# Tuning a minibinder against Homeobox protein cut-like 1

Target sequence: MDVQTLNNMDSVFKKEEVPLFIAQFWQQRAALAEREVDSLKEQLAATVKRAQLADEADGGSDSQRRSATERQLASKDNEICQLVEDVQRLQSQLSELENQSVCQRAKLEEELSQKSSIIQRLEAIIEQQKDYEELKKEFS

Starting binder: SSYEEAMKTLDPEQLEQAKSILAKFRQLLEENEELIKKAKEKGIDPEDLLEEVDEMEGLLDGDAEELVARIMANYNILIDVMQ

The two are predicted to dock like this:
């Protein structure tokens, strides 16, 4: 990795600008889908309650109303299933972004560790050279 | 529906952010001599990447999910090139 190369991209992009934009987009999408699931579950519960009250008032004799209610409930249940699938897909895309970020961080940490080891070795060589020069003075 | 419309497109803040990101991609590919050199060394034609930016700009009023996926892919290419 070239440190100047990273600085060139940093001069144009704010730190983490692109990964943050992508993450916020997927998080917003997951939140929208979850909100819609909650809304549909409330509508489903209200529809069930209305159907129960109507059947009690009618004694169960209106088969056309029951059939229309059953179709409405099936439609709402199908919509909820589709949205749950959307939530799962969006969460998977967030996990993929997080995995890519973790992999990039691990690669950079390894490179930093290798460069630190080289610096430490060079510092040891410099210290050895100083010790040699001090010994030369002592025997002069 | 409101949900379906929200899922198809970028909101105004996201749209401005996407435009800014694409302009910065273009700036890098046109002006950054080190990036251009490294891309060529890795067998990547900078003009092909500029064509990708043009295509992404065409998606700003289209499929938001496709645009964001392409932004991620091209950002990762640039990161790989600079390494």
């Amino acid at each position: 990795m070239d440190v100047q190369t990273l600085n060139n991209m940093d001069s144009v992009f704010k730190k983490e600008e692109v990964p943050l934009f992508i993450a916020q987009f997927w998080q917003q999408r997951a939140a929208l889908a979850e909100r819609e699931v909650d809304s549909l579950k409330e509508q489903l519960a209200a529809t069930v309650k209305r159907a129960q009250l109507a059947d009690e008032a009618d004694g169960g004799s209106d088969s056309q109303r029951r059939s229309a209610t059953e179709r409405q409930l099936a439609s709402k249940d199908n919509e909820i299933c589709q949205l749950v699938e959307d939530v799962q897909r969006l969460q998977s895309q967030l996990s993929e972004l997080e995995n890519q970020s973790v992999c990039q961080r691990a690669k950079l940490e390894e490179e930093l560790s290798q460069k630190s080891s080289i610096i430490q070795r060079l510092e040891a060589i410099i210290e050895q050279q100083k010790d040699y020069e001090e010994l030369k003075k002592e025997f002069s | 529906s409101s949900y379906e419309e929200a899922m198809k497109t970028l909101d105004p803040e996201q749209l401005e952010q996407a435009k800014s990101i694409l302009a910065k991609f273009r700036q890098l590919l046109e002006e950054n001599e080190e990036l251009i050199k490294k891309a060529k060394e890795k067998g990547i034609d900078p003009e092909d990447l500029l064509e990708e930016v043009d295509e992404m700009e065409g998606l700003l009023d289209g499929d938001a999910e496709e645009l964001v996926a392409r932004i991620m892919a091209n950002y990762n290419i640039l990161i790989d090139v600079m390494q």

The target is Homeobox protein cut-like 1 from Pancrustacea, possibly a single domain of it, and the binder is a helical protein of 83 residues. Structures and binding effects here are model predictions, so experiments might show something different.

The binder's second and fifth helices cover a hydrophobic stretch of the target that includes Phe13, Val18, Phe21, Ile22, Phe25 and Trp26. Its first helix lies by target Arg29, Leu32 and Glu36, and its C-terminal end reaches target Gln100 and Lys107.

Each variant is made from the parent sequence, meaning the best design so far. Its mutations are carried forward only if it improves on that parent.

## I71F+N76L

Problem: After I71F+N76L, does the binder attach to the target better than before?

Solution: No, it is predicted to attach about as before. In helix 5, Ile71 only grazes the target, whereas the larger phenylalanine rests against target Phe21 and Ile22. Leucine at 76 replaces a hydrogen bond to target Gln100 with simple packing. The gain and loss may offset each other.

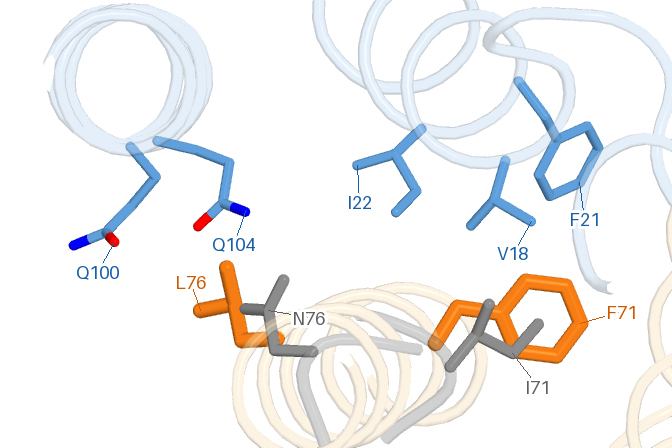
I71F+N76L, with old side chains in gray, new ones in orange, and target residues including Phe21, Ile22 and Gln100 in blue. Each close-up shows one of several predicted models, with close polar atoms joined by dashes; the text counts only contacts that most of the models share.

## Y3F+T9V+E33P

Problem: Is the Y3F+T9V+E33P variant predicted to bind more strongly?

Solution: No, it appears comparable. Phenylalanine at 3 keeps the ring against target Leu32, Ala33 and Leu83, but lacks the hydroxyl that bonds to target Asp86. Binder loop residue 9 loses its backbone hydrogen bond to target Arg29, and position 33 makes no lasting contact either way. Neither hydrogen bond seems essential.

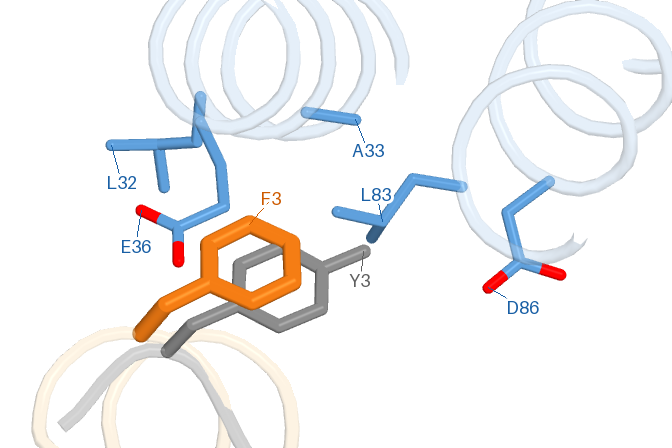
Y3F beside target Leu32, Ala33, Glu36, Leu83 and Asp86.

## Y3K+F25M+N32H

Problem: How would binding shift if the binder took on Y3K+F25M+N32H?

Solution: It would probably not shift in the model. Lysine at 3 gives up tyrosine's packing and hydrogen bond for a salt bridge to target Glu36, which may compensate. Methionine at 25 meets target Phe13 as phenylalanine does, and histidine at 32 lies more fully against target Asn8.

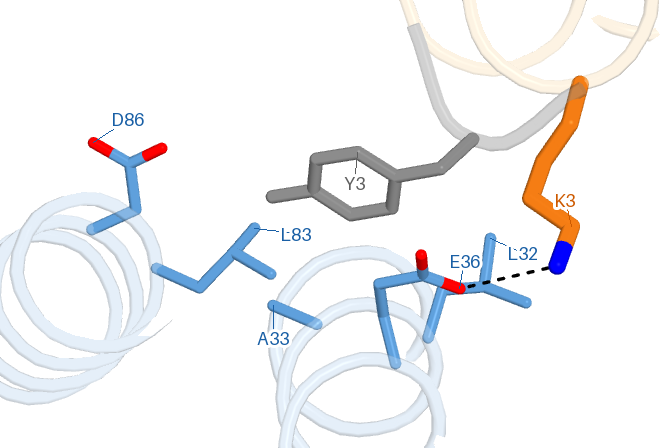
Y3K near target Leu32, Glu36 and Asp86.

## E34M+E65Y+L78K

Problem: Is the E34M+E65Y+L78K variant going to bind the target worse?

Solution: Yes, it is predicted to bind far worse. In the parent sequence, Glu34 sits near the like-charged target Asp2, Glu65 meets target Trp26 and pairs with Arg89, and Leu78 brushes target Met9. The variant cannot be placed reliably on the target, so no new contacts reveal which mutation is responsible.

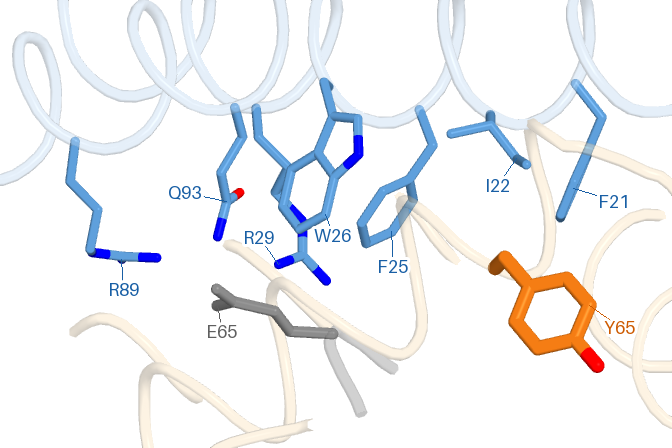
E65Y overlaid on the parent's pose, near target Trp26, Arg29 and Arg89.

## D11Q+E34L

Problem: What would you expect D11Q+E34L to do to binding strength, if anything?

Solution: Probably nothing, according to the prediction. Glutamine at loop position 11 loses aspartate's hydrogen bond to target Gln28. Leucine at 34 removes a negative charge near target Asp2 but only skims target Asn7. Any relief from repulsion brings no net benefit.

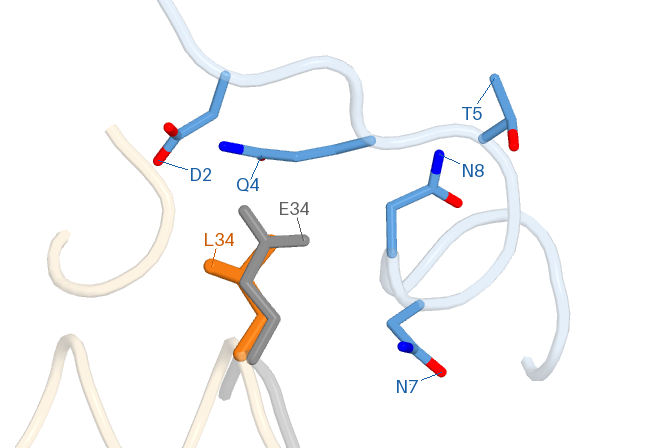
E34L with target Asp2, Thr5 and Asn7.

## N74M+L78F

Problem: How does N74M+L78F compare with the parent sequence?

Solution: It probably matches the parent in modelled binding. Position 74 in helix 5 has no stable contact as either residue, and phenylalanine at 78 loses leucine's faint touch on target Met9. Extra hydrophobic surface presumably offers little when it does not reach the target.

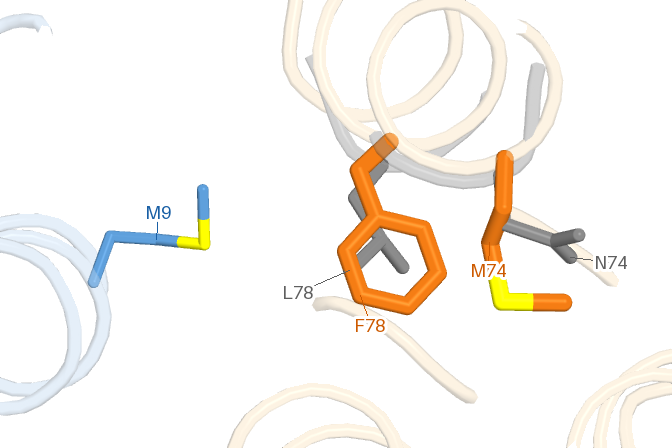
N74M+L78F with target Met9.

## S20N+L78Y

Problem: Could you say whether the binder attaches better after S20N+L78Y?

Solution: Predicted attachment is about as before. Tyrosine at 78 does settle against target Met9, while asparagine at 20 loses serine's marginal contact with target Glu17. Elsewhere, binder Asp80 gains a salt bridge to target Lys107 and binder Thr9 loses its bond to target Arg29. New contacts need not add up to an improvement.

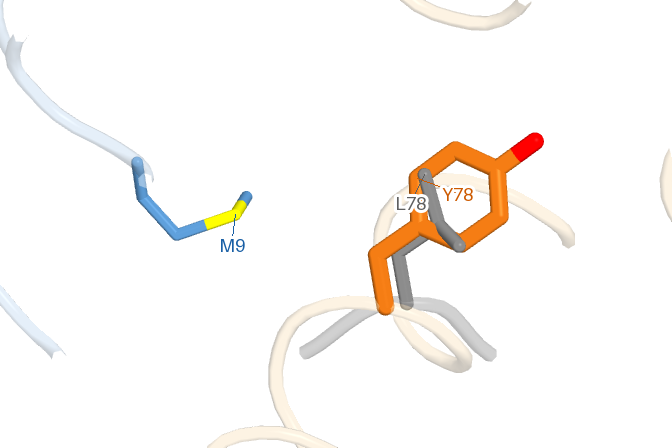
L78Y beside target Met9.

## Q14E+N32D

Problem: Is the Q14E+N32D variant predicted to bind more strongly?

Solution: Yes, it appears to bind more strongly, and it becomes the parent sequence. In helix 2, Gln14 hydrogen-bonds to target Gln28. Glutamate instead lies against target Phe21 and forms a salt bridge with target Arg29. At loop position 32, aspartate rests on target Thr5, replacing a slight contact with target Asn8.

The first helix also adjusts, with binder Ser1 bonding to target Glu36 and binder Tyr3 meeting target Arg29. Pairing an acid with that arginine is a plausible source of the gain, although the two mutations are not tested separately.

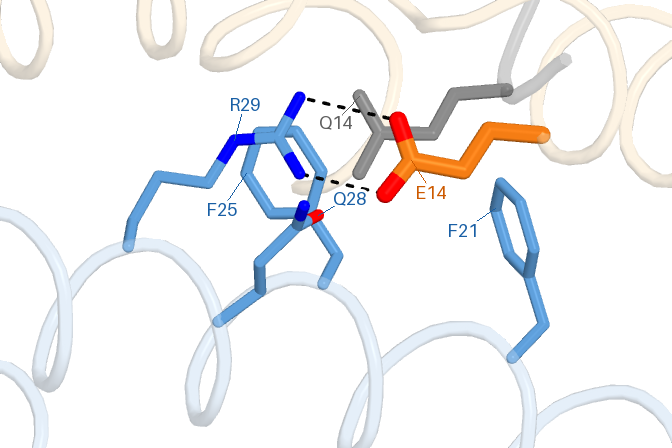
Q14E among target Phe21, Phe25, Gln28 and Arg29.

## E14D+I71V+Y75V

Problem: How would binding shift with E14D+I71V+Y75V?

Solution: It is predicted to weaken greatly. All three side chains shrink. Aspartate at 14 keeps the charge but loses the salt bridge to target Arg29, probably for lack of reach. Binder Tyr75 spans target Val12, Val18 and Pro19, whereas valine meets target Phe13 and Val18. Position 71 stays marginal. Both the lost charge pair and the lost ring could contribute.

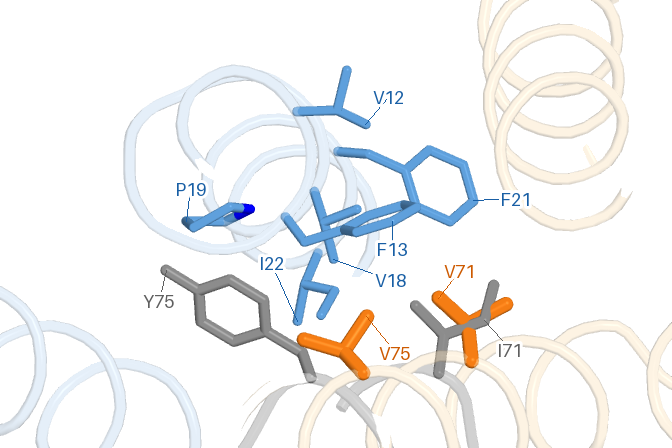
I71V+Y75V near target Phe13, Val18, Pro19 and Ile22.

## S2V+Q17N

Problem: Is the S2V+Q17N variant going to bind worse?

Solution: No, it is expected to bind about equally. Valine at 2 turns a glancing contact with target Leu32 into hydrophobic packing, and asparagine at 17 still reaches target Phe21. Binder Glu14 slips off that same ring, perhaps cancelling a small gain.

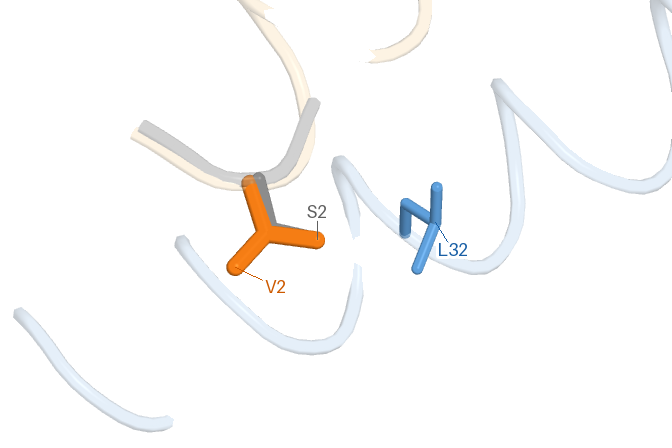
S2V beside target Leu32.

## I21R+I79V

Problem: What, if anything, would you expect I21R+I79V to do to binding?

Solution: Probably weaken it, the model suggests. Binder Ile21 fits against target Glu17, Val18 and Phe21. Arginine gains a salt bridge with that glutamate but leaves the phenylalanine. Shortening binder Ile79 to valine loses target Phe13 and most of the contact with target Gln104. A new charge pair apparently fails to repay the packing lost on two aromatic rings.

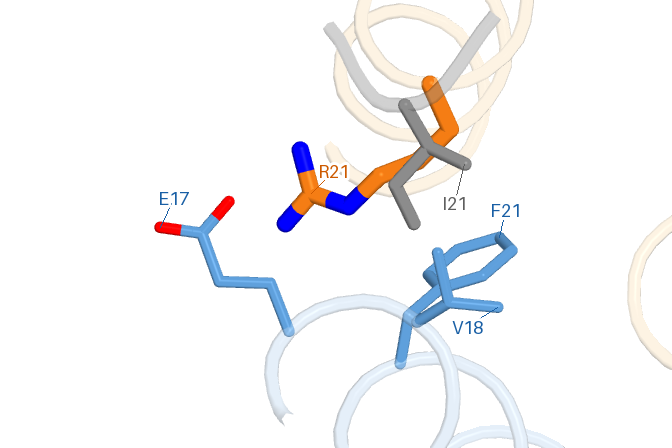
I21R with target Glu17, Val18 and Phe21.

## Q27R+E33P

Problem: How does Q27R+E33P fare against the parent sequence?

Solution: It is predicted to match the parent. Arginine at 27 gives up glutamine's hydrogen bonds to target Thr5 and Asn8 and merely brushes target Val12. Position 33 in helix 3 again makes no lasting contact. These peripheral hydrogen bonds seem to contribute little.

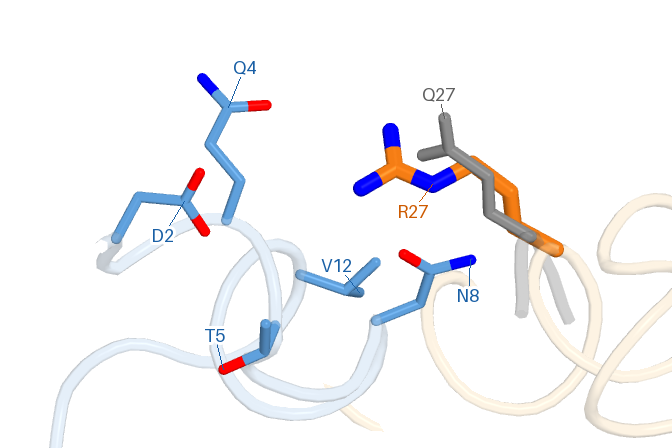
Q27R near target Thr5, Asn8 and Val12.

## Y3F+Q27E

Problem: After Y3F+Q27E, does the binder attach better?

Solution: No, modelled attachment is about as before. Phenylalanine at 3 loses the hydrogen bond to target Asp86 but keeps most of the ring's packing, exchanging target Leu32 for Leu90. Its backbone also bonds to target Glu36. Glutamate at 27 drops the bonds to target Thr5 and Asn8, which again look dispensable.

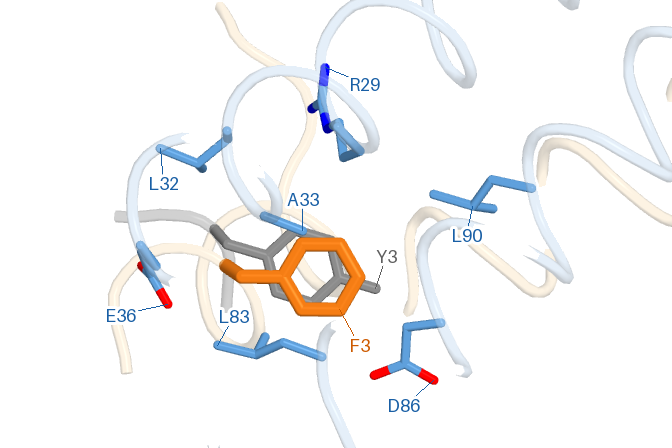
Y3F among target Arg29, Glu36, Asp86 and Leu90.

## E31R+V68M

Problem: Is the E31R+V68M variant predicted to bind more strongly?

Solution: No, it appears comparable. Arginine at 31 removes both a like-charge approach to target Asp2 and a hydrogen bond to target Thr5. Methionine at 68 stays on target Phe21 and Phe25 but leaves target Ile22, which binder Ile71 takes over. The hydrophobic patch remains largely covered, which may explain the tie.

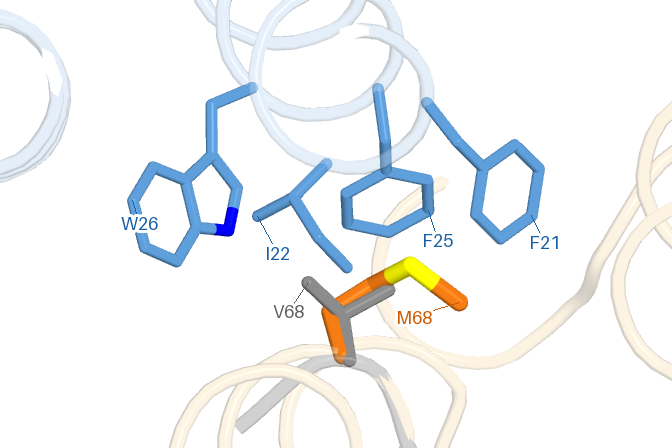
V68M with target Phe21, Ile22, Phe25 and Trp26.

## E34Y+M72L+Q83L

Problem: How would binding shift if the binder took on E34Y+M72L+Q83L?

Solution: It is predicted to strengthen, and this variant becomes the parent sequence. Leucine at 72 keeps methionine's partners, target Ile22, Trp26 and Leu97, with a less flexible side chain. At the binder's C-terminus, Leu83 trades a hydrogen bond to target Lys107 for packing against that lysine and target Leu108. Tyrosine at 34 just reaches target Thr5 and Lys115, where glutamate has no stable contact.

Binder Asn76 also gains a hydrogen bond to target Gln104. A better hydrophobic fit along helix 5 and its tail is a reasonable explanation, but no single mutation can take the credit.

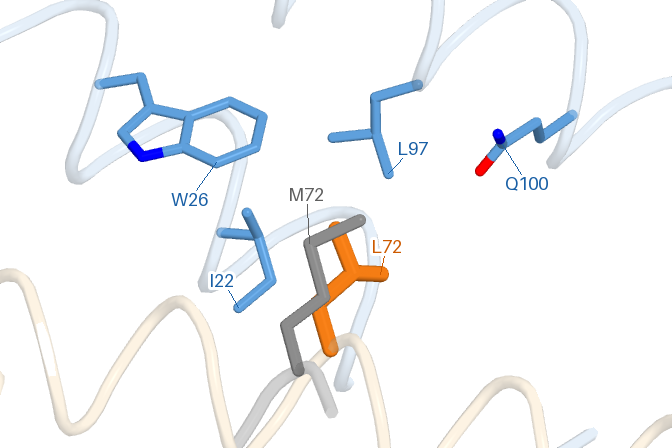
M72L among target Ile22, Trp26, Leu97 and Gln100.

## L10W+E14L+L72W

Problem: Is the L10W+E14L+L72W variant going to bind worse?

Solution: Yes, predicted binding is worse. Tryptophan at 10 keeps target Phe25 and adds Phe21. Leucine at 14 meets both rings but cannot form the salt bridge to target Arg29. Tryptophan at 72 reaches target Pro19 and bonds to target Gln100, yet leaves target Trp26. The lost charge pair and the altered fit at 72 may outweigh the added contacts.

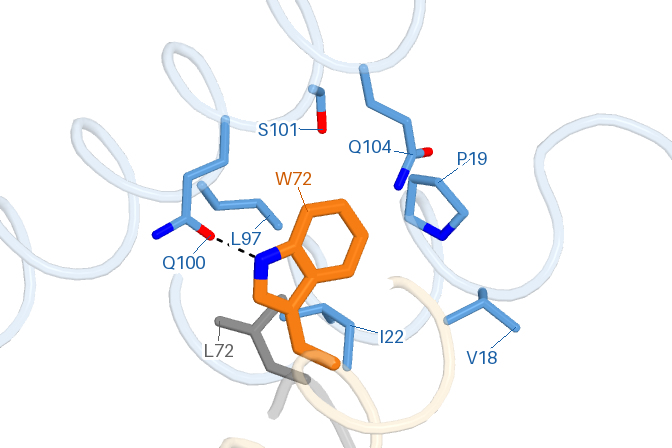
L72W near target Pro19, Ile22, Leu97 and Gln100.

## T9S+L10Y+L72G

Problem: What would you expect T9S+L10Y+L72G to do to binding strength?

Solution: It is expected to weaken it sharply. Serine at 9 preserves the backbone bond to target Arg29, but tyrosine at 10 loses leucine's hold on target Phe25. Glycine at 72 has no side chain to fill the space among target Ile22, Trp26 and Leu97, and it may also loosen the helix. Lost hydrophobic packing at one or both sites is a likely cause.

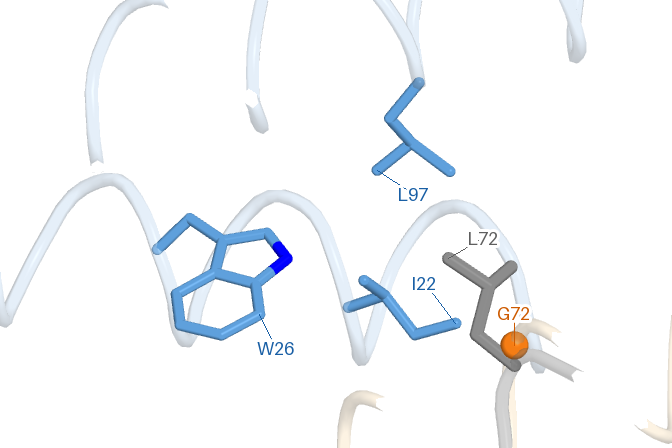
L72G with target Ile22, Trp26 and Leu97.

## Q17F+L28F

Problem: How does Q17F+L28F compare with the parent sequence?

Solution: It probably matches the parent in predicted binding. Phenylalanine at 17 lies on target Phe21, as glutamine does. At 28, leucine meets only target Val12, while phenylalanine also covers target Asn8, Met9 and Phe13. The contacts do not explain why this wider coverage brings no gain.

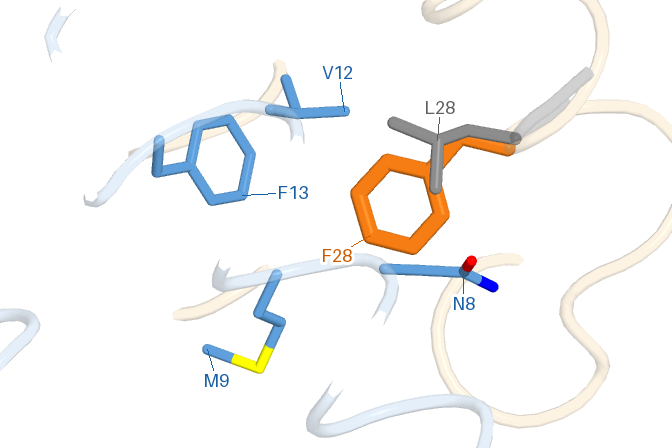
L28F beside target Asn8, Met9, Val12 and Phe13.

## I21L+E65Q+L78F

Problem: After I21L+E65Q+L78F, does the binder attach better than before?

Solution: No, it is predicted to attach about as before. Leucine at 21 keeps isoleucine's partners and adds target Phe13, while phenylalanine at 78 moves from that ring to target Met9. Glutamine at 65 replaces a salt bridge to target Arg89 with a hydrogen bond to target Trp26. These look like roughly even exchanges.

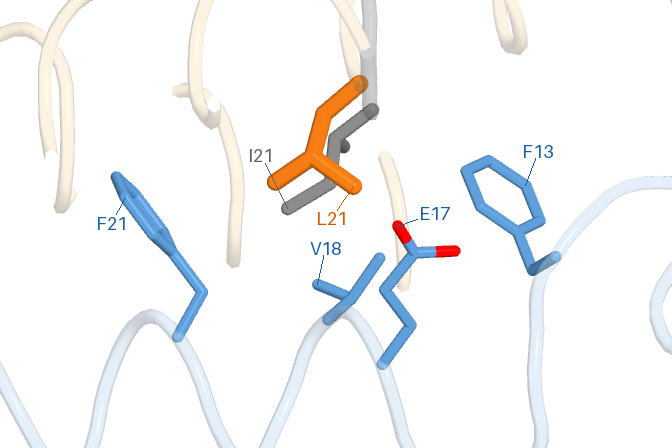
I21L among target Phe13, Glu17, Val18 and Phe21.

## The resulting binder

The best design carries Q14E+N32D+E34Y+M72L+Q83L. It is predicted to bind far better than the starting binder, and its interface is modelled with confidence.

Final sequence: SSYEEAMKTLDPEELEQAKSILAKFRQLLEEDEYLIKKAKEKGIDPEDLLEEVDEMEGLLDGDAEELVARILANYNILIDVML

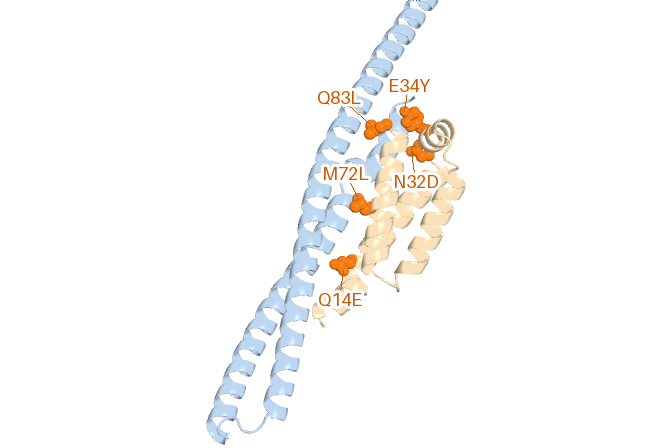
The whole final complex, with the target in pale blue, the binder in pale orange, and side chains that differ from the start as orange spheres.

## What this target wants from a binder

The predictions favor well-fitted hydrophobic side chains over the target's aromatic stretch. Binder Leu10 covers target Phe25, isoleucine or leucine at 21 covers target Val18 and Phe21, and valine or methionine suits position 68. Position 72 does well with a medium-sized residue such as leucine among target Ile22, Trp26 and Leu97. Binder Tyr75 and Ile79 extend the surface over target Phe13, and binder Leu83 finishes it at target Lys107 and Leu108.

Among polar contacts, the predictions most favor glutamate at binder position 14, long enough to pair with target Arg29. Both variants that replace it fare worse, though each carries other mutations. Binder positions 3, 17, 27 and 33 are more forgiving.

The predictions argue against shrinking binder positions 14, 75 and 79, placing arginine at 21, putting large aromatics at 10, using glycine or tryptophan at 72, and combining E34M+E65Y+L78K. Each warning rests on mutations made together. Overall, they favor keeping the central packing and the charge pair with target Arg29 over simply adding contacts.